# Mutations in a minibinder against NinG

The target was the bacteriophage lambda NinG protein from Treponema.

Target sequence: MRRHKIPIEKVQTAFNNAIKRRDCRCMIKDYEPCYGQLECSHFFTVGSNPALRFYPPNAYTQCSKHHWKHHNVWKYGDNLISYQGWLEEHHKQDLEKMEVLRHRYIKYDDDLKAEIIRLCNADKLDELQKLIEEKLQ

Starting binder sequence: MTEEEAAERARRRLREEGIPARLREALYNPDSGNYSLIFRADDGRLVEVSVDPDGEVEVAEFPADPEESDELEAFFVALYRQ

Predicted structure:
Amino acid sequence: MRRHKIPIEKVQTAFNNAIKRRDCRCMIKDYEPCYGQLECSHFFTVGSNPALRFYPPNAYTQCSKHHWKHHNVWKYGDNLISYQGWLEEHHKQDLEKMEVLRHRYIKYDDDLKAEIIRLCNADKLDELQKLIEEKLQ
Amino acid sequence: MTEEEAAERARRRLREEGIPARLREALYNPDSGNYSLIFRADDGRLVEVSVDPDGEVEVAEFPADPEESDELEAFFVALYRQ
């Protein structure tokens, strides 16, 4: 048993960085000019969907410009520059799975937090996805 | 971390790197926990400083063209207002 609590901020930083390393670029770079640094962007918000907070299919890398646009004016739509349209085109099965999973309960205790960090730091996002799916059962 | 704490970390990093600059805008992402801080350097360039939830700082400098920097700054300022 660990003597120290693991801050969720450390888990979030590890997750954000693993997503950025997975993607290496803004998700719509081929469609729209990018500006700003790369950051991790969630499709289903953490506040309403805590089950998907560290679920790799719920996060893609965006430059600062596109991150803002996707959170305000370009989140939904049936085109490839919207977050929804991009997911429908490139990751439709993941999106369908997330609609089922997002309402489930998960508790991020220290053991789970430590394992999430370990998998993120090892760039094992496929294993992280399976871990989260297992915890959401 | 508060916006003020993130801005202080960003200013310290820019001083350490020898980049005299003024903060123009601070943008917070509640999902990732990241702050994006937009600075204008004294030489006219736009500088973005990222402060992650764990307090780690990353600096990016944009092209030196002052007209392009003005357009980019106007775009980033609009982010806060929308």
């Amino acid at each position: 048993m660990r003597r120290h609590k693991i801050p969720i901020e450390k888990v979030q930083t590890a997750f954000n960085n693993a997503i950025k390393r997975r993607d290496c670029r803004c998700m719509i770079k081929d469609y729209e000019p990018c500006y700003g640094q790369l950051e991790c962007s969630h499709f289903f918000t953490v506040g309403s969907n805590p089950a998907l907070r560290f679920y790799p299919p719920n996060a893609y890398t965006q430059c600062s410009k596109h991150h803002w646009k996707h959170h305000n004016v370009w989140k939904y739509g049936d085109n490839l520059i919207s977050y929804q349209g991009w997911l429908e085109e490139h990751h439709k099965q993941d999106l369908e799975k997330m609609e089922v999973l997002r309402h489930r309960y998960i508790k991020y205790d220290d053991d789970l937090k430590a394992e999430i960090i370990r998998l993120c730091n090892a760039d094992k996002l496929d294993e992280l996805q399976k871990l989260i799916e297992e915890k959401l059962q | 971390m508060t916006e003020e704490e993130a801005a202080e970390r960003a200013r310290r990093r820019l001083r350490e790197e020898g980049i005299p600059a003024r903060l123009r805008e601070a943008l917070y992402n509640p999902d990732s926990g990241n702050y994006s801080l937009i600075f204008r350097a004294d030489d006219g360039r736009l500088v973005e400083v990222s402060v992650d939830p764990d307090g780690e700082v990353e600096v990016a400098e944009f092209p030196a063209d002052p007209e392009e920097s003005d357009e980019l700054e106007a775009f980033f300022v609009a982010l806060y207002r929308q």

All structures and changes in binding described here came from computational scoring of predicted interfaces, and none was measured.

## Helix 2, strand 1 and the adjoining loop

The first step put histidine in place of Phe75 and methionine in place of Phe76, both in the binder's helix 2, and ranked far worse than the starting design. The phenylalanines had packed against target Lys69 and Ser64, respectively. The variant could not be placed reliably on the target, and neither mutation could be blamed individually.

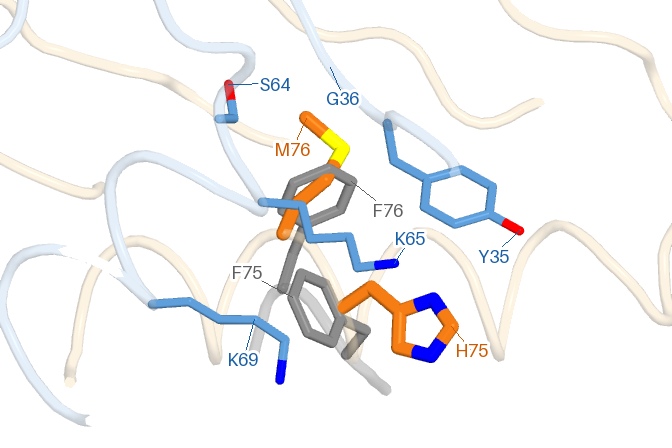
Histidine 75 and methionine 76 overlaid on the earlier pose near target Ser64, Lys65 and Lys69, with old side chains gray, new ones orange and target residues blue. Only one of the repeated predictions is pictured each time, with dashes for its possible hydrogen bonds; a bond that most other predictions lack is treated as absent in the text.

With methionine in place of Leu27 and aspartate in place of Asn29, both in strand 1, the binder ranked far better, and this pair entered the baseline. Leu27 had made no consistent contact, whereas methionine packed against target Trp68. Aspartate kept the asparagine's hydrogen bond and packing with target His67 and added a bond to His71. A flexible hydrophobic chain suits a tryptophan ring, and a carboxylate accepts hydrogen bonds from histidines, so either may have contributed.

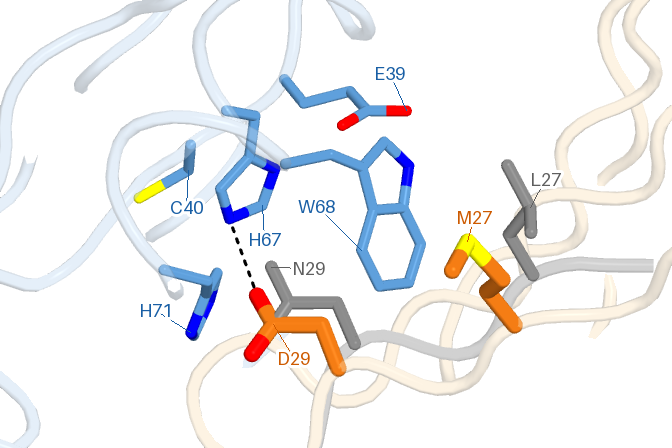
Methionine 27 and aspartate 29 with target His67, Trp68 and His71.

Phenylalanine in place of the binder's loop residue Asp31 ranked far worse. The aspartate had rested against target His42, Thr45 and Val46 and hydrogen-bonded to the Val46 backbone. A phenyl ring cannot make that bond and needs more room, which may explain why no dependable pose emerged.

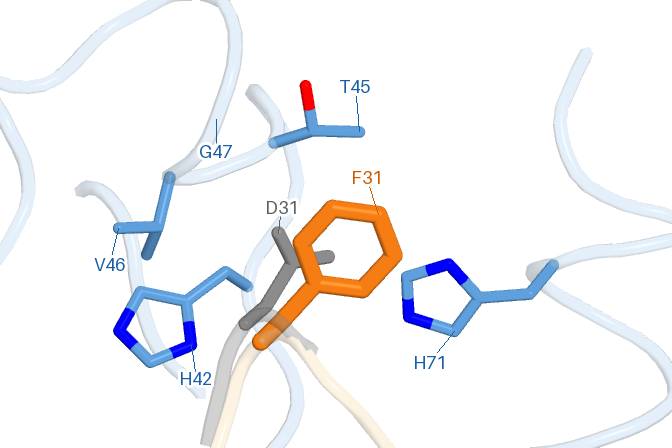
Phenylalanine in place of Asp31, with target His42, Thr45 and Val46.

## The binder's sheet and peripheral positions

The next step, glutamine in place of Glu48 in strand 3, ranked better and became the baseline. The glutamate had sat close to the similarly charged target Glu39. Glutamine kept the packing on target Gln37 and the hydrogen bonds to the Gln37 backbone and Ser64, although the bond from its own backbone was lost. Removing the repulsion while preserving polar contacts was the likely benefit. Binder Asp52 and Leu79 also gained packing on target Thr13 and Lys65, respectively.

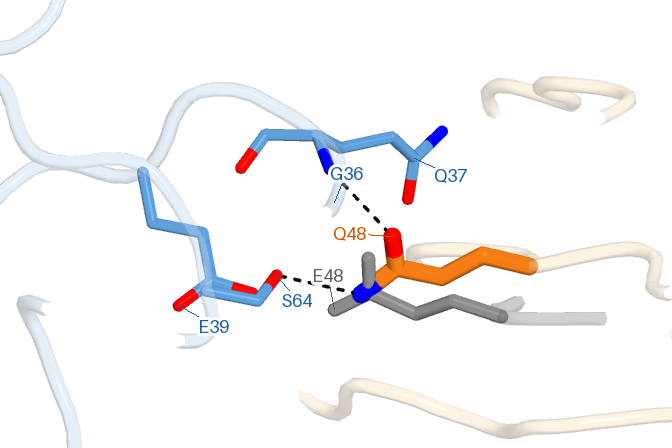
Glutamine in place of Glu48, with target Gln37, Glu39 and Ser64.

At the binder's C-terminus, threonine in place of Gln82 ranked about the same and was not retained. Glutamine had only grazed target Asn72, and threonine found no regular partner, so little was at stake.

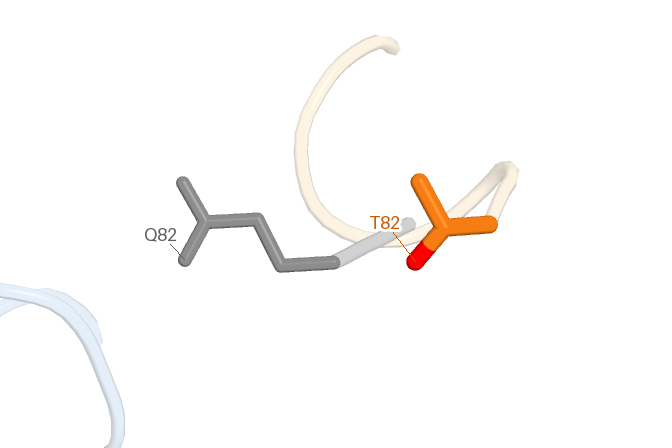
Threonine in place of Gln82, with the old binder overlaid on the new pose and no target residue near enough to draw.

Threonine in place of the binder's Asp31 ranked far worse. No reliable pose remained to replace the aspartate's fit against target His42, Thr45 and Val46. Because threonine is small and polar, bulk alone could not account for the losses at this position; the carboxylate's charge or geometry probably mattered.

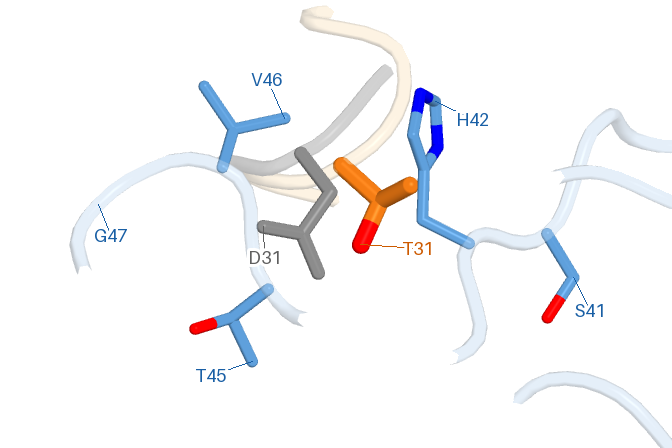
Threonine in place of Asp31, overlaid on the earlier pose beside target His42, Thr45 and Val46.

In strand 2, aspartate in place of Ser36 ranked worse than the baseline. The serine had made only glancing contact with target Glu39 and Ser64. Aspartate gained a hydrogen bond to target Trp68 but brought negative charge back beside Glu39, and binder Leu79 lost its packing on target Lys65. Repulsion plausibly outweighed the new bond.

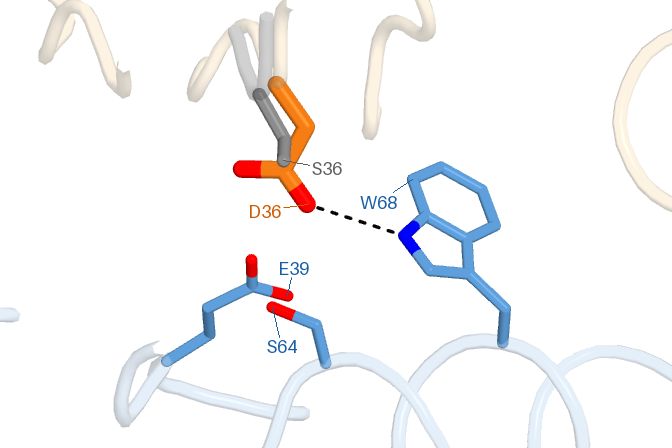
Aspartate in place of Ser36, with target Glu39, Ser64 and Trp68.

The binder ranked far worse with leucine in place of Gln48. Leucine packed on target Tyr35 but could not reproduce the glutamine's hydrogen bonds to the target's Gln37 backbone and Ser64. The backbone of binder Glu58 also lost its bond to Gln37. Neutrality was apparently not enough at position 48, which seemed to need hydrogen-bonding groups as well.

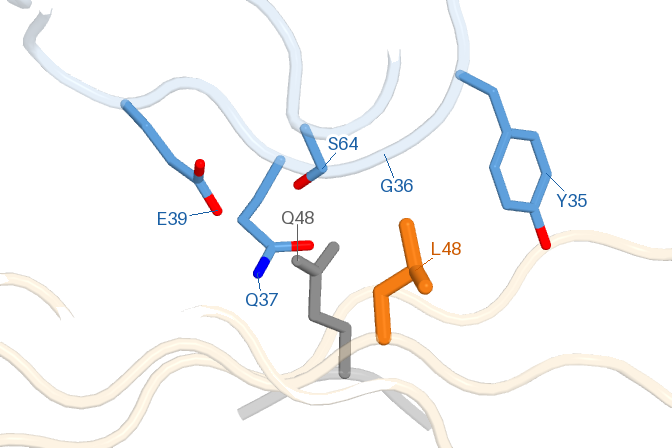
Leucine in place of Gln48, with target Tyr35, Gln37 and Ser64.

Lysine in place of Ser50 in strand 3, combined with asparagine in place of Phe76, ranked far worse. Ser50 had lightly touched target Gln37, while Phe76 had packed on target Tyr35 and Ser64. Crowding by the long lysine or loss of the ring might have contributed, but the variant's placement was too uncertain to tell.

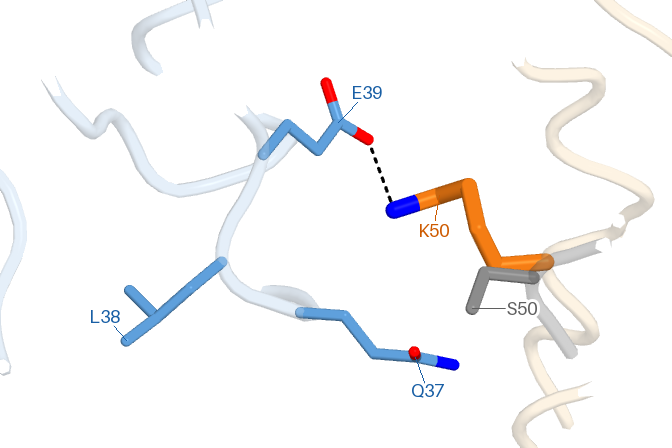
Lysine in place of Ser50, with target Gln37, Leu38 and Glu39.

## The target's histidines and the Tyr35–Ser64 surface

Glutamate in place of the binder's Asp29 ranked worse. In this comparison the aspartate bonded to and packed on target His67, while glutamate made both kinds of contact with His71 too. Binder Leu79, however, lost its packing on target Lys65. The contacts did not clearly explain the decline, though the longer side chain may have been harder to accommodate.

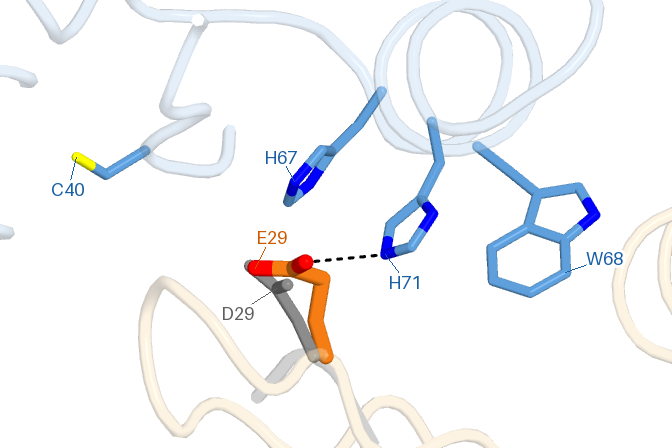
Glutamate in place of Asp29, with target His67, Trp68 and His71.

A step that placed tyrosine in place of Asp31 and serine in place of Pro53, both in binder loops, ranked far worse. It removed the aspartate that met target His42, Thr45 and Val46 and the proline that packed on target Glu9 and Gln12, and it yielded no trustworthy pose. The earlier results at position 31 made tyrosine a plausible cause, but the serine's share was unknown.

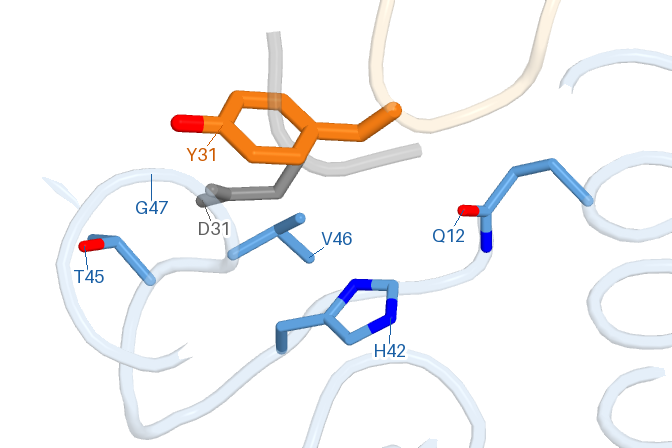
Tyrosine in place of Asp31, with target His42, Thr45 and Val46.

The ranking was essentially unchanged with arginine in place of Phe76, and the baseline stood. Arginine made no lasting contact where the ring had met target Tyr35 and Ser64, and binder Met27 and Leu79 lost their packing on target Trp68. A new hydrogen bond from binder Gln48 to target Glu39 may have compensated. In any case, the phenylalanine did not appear indispensable.

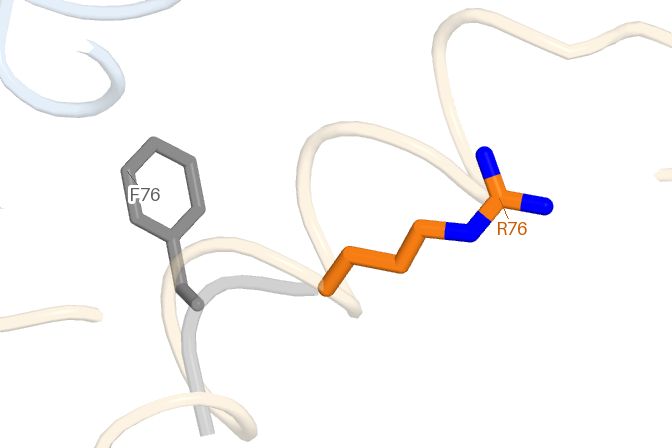
Arginine in place of Phe76, with the old binder overlaid on the new pose and no target residue within drawing range.

Tyrosine in place of Phe76 ranked worse. It exchanged packing on target Tyr35 and Ser64 for a hydrogen bond to Ser64. Binder Gln48 again bonded to target Glu39, and binder Leu79 again lost target Lys65. These contacts did not explain why a conservative mutation fared worse than arginine had.

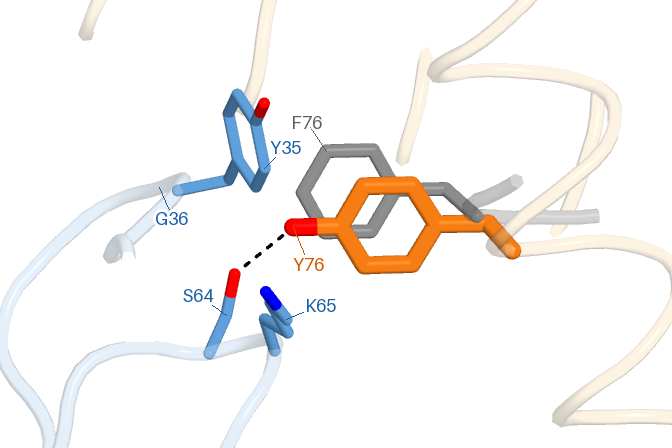
Tyrosine in place of Phe76, with target Tyr35, Ser64 and Lys65.

Together, arginine in place of Gln48 and methionine in place of Phe76 ranked far worse. Both original residues had contacted target Ser64, with the glutamine also engaging Gln37, and no credible pose formed without them. Arginine might have been expected to complement target Glu39, but it may have been too long for the site. Its effect could not be separated from the methionine's.

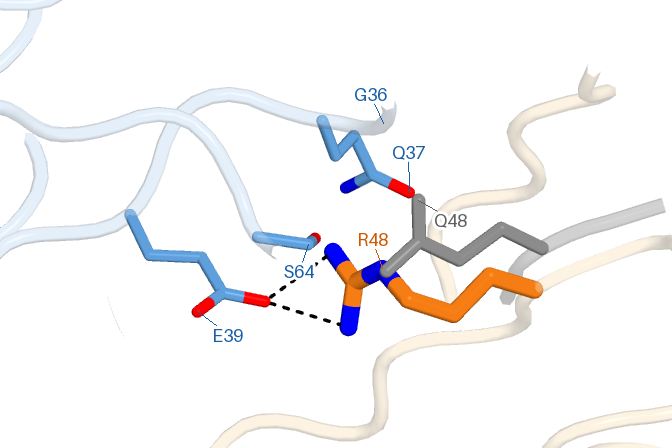
Arginine in place of Gln48, with target Gln37, Glu39 and Ser64.

## Binder loops and strand 4

Asparagine in place of the loop residue Ser32 ranked level with the baseline and was not carried forward. The binder's backbone bond to target Asn16 persisted, as expected for a contact that does not use the side chain. Asparagine added a hydrogen bond to the backbone of target Cys40, with no evident benefit.

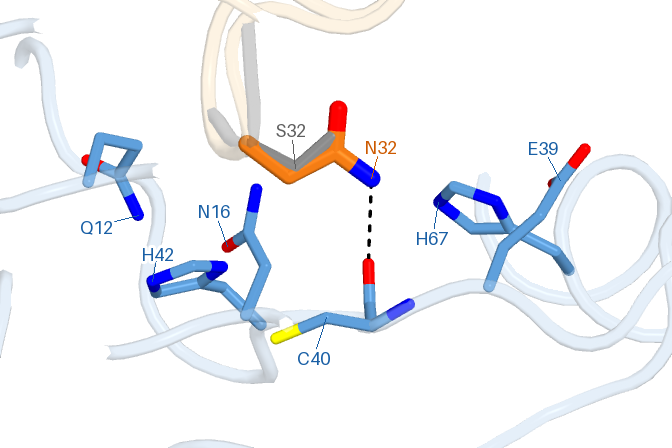
Asparagine in place of Ser32, with target Asn16, Cys40 and His42.

In strand 4, tyrosine in place of Ala60 ranked better and joined the baseline. Alanine had packed only on target Gln37, whereas tyrosine covered Gly36 as well. Glycine leaves its backbone exposed to a flat ring, so the gain probably came from broader packing over this target loop.

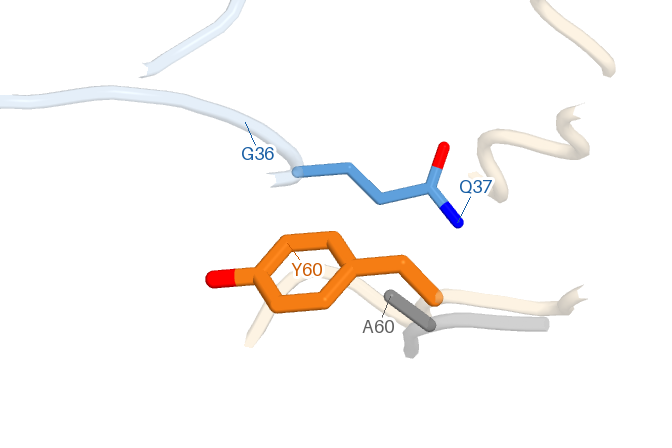
Tyrosine in place of Ala60, with target Gly36 and Gln37.

Glutamate in place of Arg11 in helix 1, with asparagine in place of the loop residue Phe62, ranked far worse. Position 11 had no steady contact in either form. Phe62 had packed on target Gly36, but asparagine lay against Tyr35 instead, and binder Asp52 and Asp54 lost packing on target Thr13 and Lys10, respectively. Losing the ring was a plausible cause, although the charge reversal could have acted indirectly.

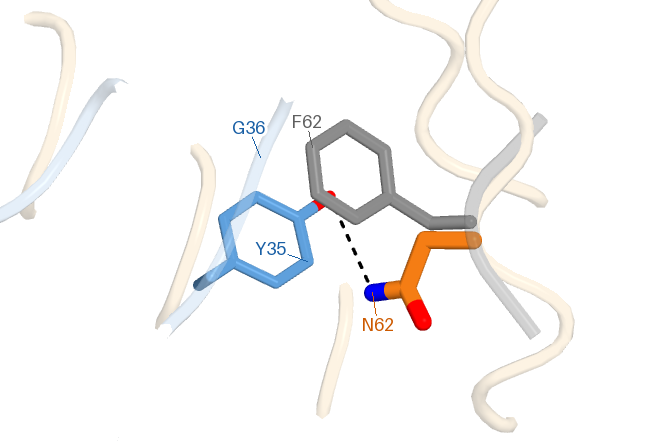
Asparagine in place of Phe62, with target Tyr35 and Gly36.

When asparagine in place of Phe62 was paired with glutamine in place of Glu17 in helix 1, the binder ranked worse. Position 17 made no regular contact before or after. Asparagine again left target Gly36, this time hydrogen-bonding to Tyr35 as well as packing on it, and the backbone of binder Glu58 lost its bond to target Gln37. The repeated decline suggested that the ring was useful, though this mutation was never tested alone.

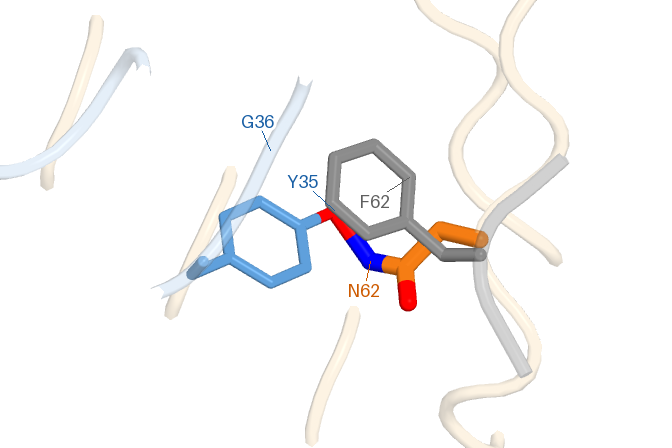
Asparagine in place of Phe62 in the glutamine 17 variant, with target Tyr35 and Gly36.

Threonine in place of Gln82, tested on the updated baseline, again ranked about the same and was not kept. A faint contact with target Asn72 gave way to an equally faint one with Trp68, consistent with a peripheral position.

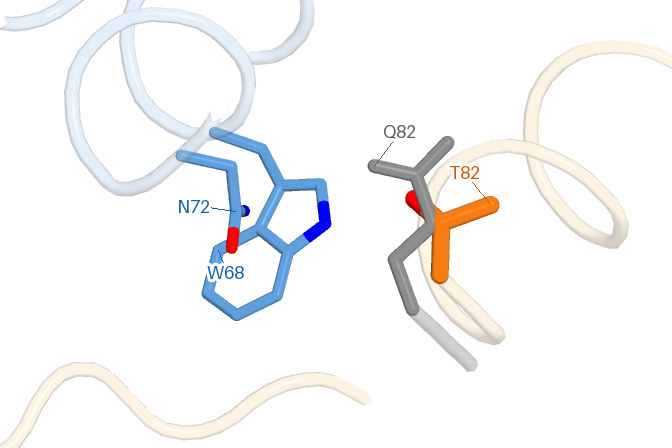
Threonine in place of Gln82, with target Trp68 and Asn72.

## What the target wants from a binder

The best design carried Met27, Asp29, Gln48 and Tyr60. It ranked far better than the start, and its interface was predicted with confidence.

Final binder sequence: MTEEEAAERARRRLREEGIPARLREAMYDPDSGNYSLIFRADDGRLVQVSVDPDGEVEVYEFPADPEESDELEAFFVALYRQ

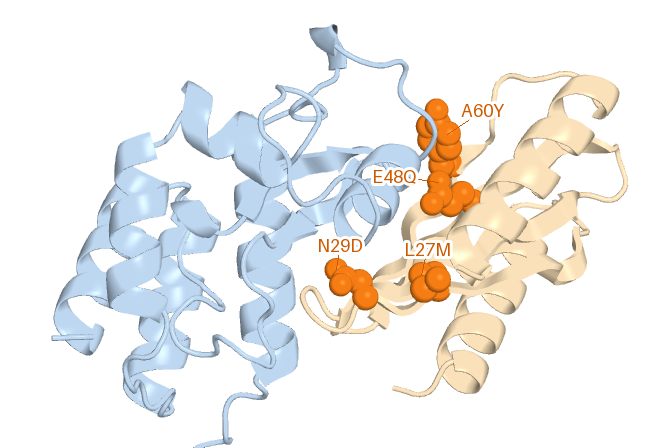
The final complex, with the target pale blue, the binder pale orange and side chains that differ from the start shown as orange spheres.

The predictions favored short acidic side chains beside the target's histidines: binder Asp31 at His42 and the Val46 backbone, and binder Asp29 at His67 and His71. Every variant lacking Asp31 ranked far worse. Asp29 arrived together with Met27, which packed on target Trp68, so those two shared the credit.

Around target Gln37, Glu39 and Ser64, the predictions favored a neutral, hydrogen-bonding glutamine at binder position 48. Over target Gly36 they favored aromatic rings, clearly at position 60 and more tentatively at 62. Binder residues 52 to 54 met the target's Glu9–Thr13 stretch, including a salt bridge from Asp54 to Lys10, and helix 2 packed on target Tyr35, Ser64, Lys65 and Trp68, but the need for most of these side chains remained untested.

The predictions argued against negative charge near target Glu39 and, in the binder, against replacing Asp31, lengthening Asp29, or putting leucine at 48 or tyrosine at 76. An added hydrogen bond did not by itself ensure stronger predicted binding.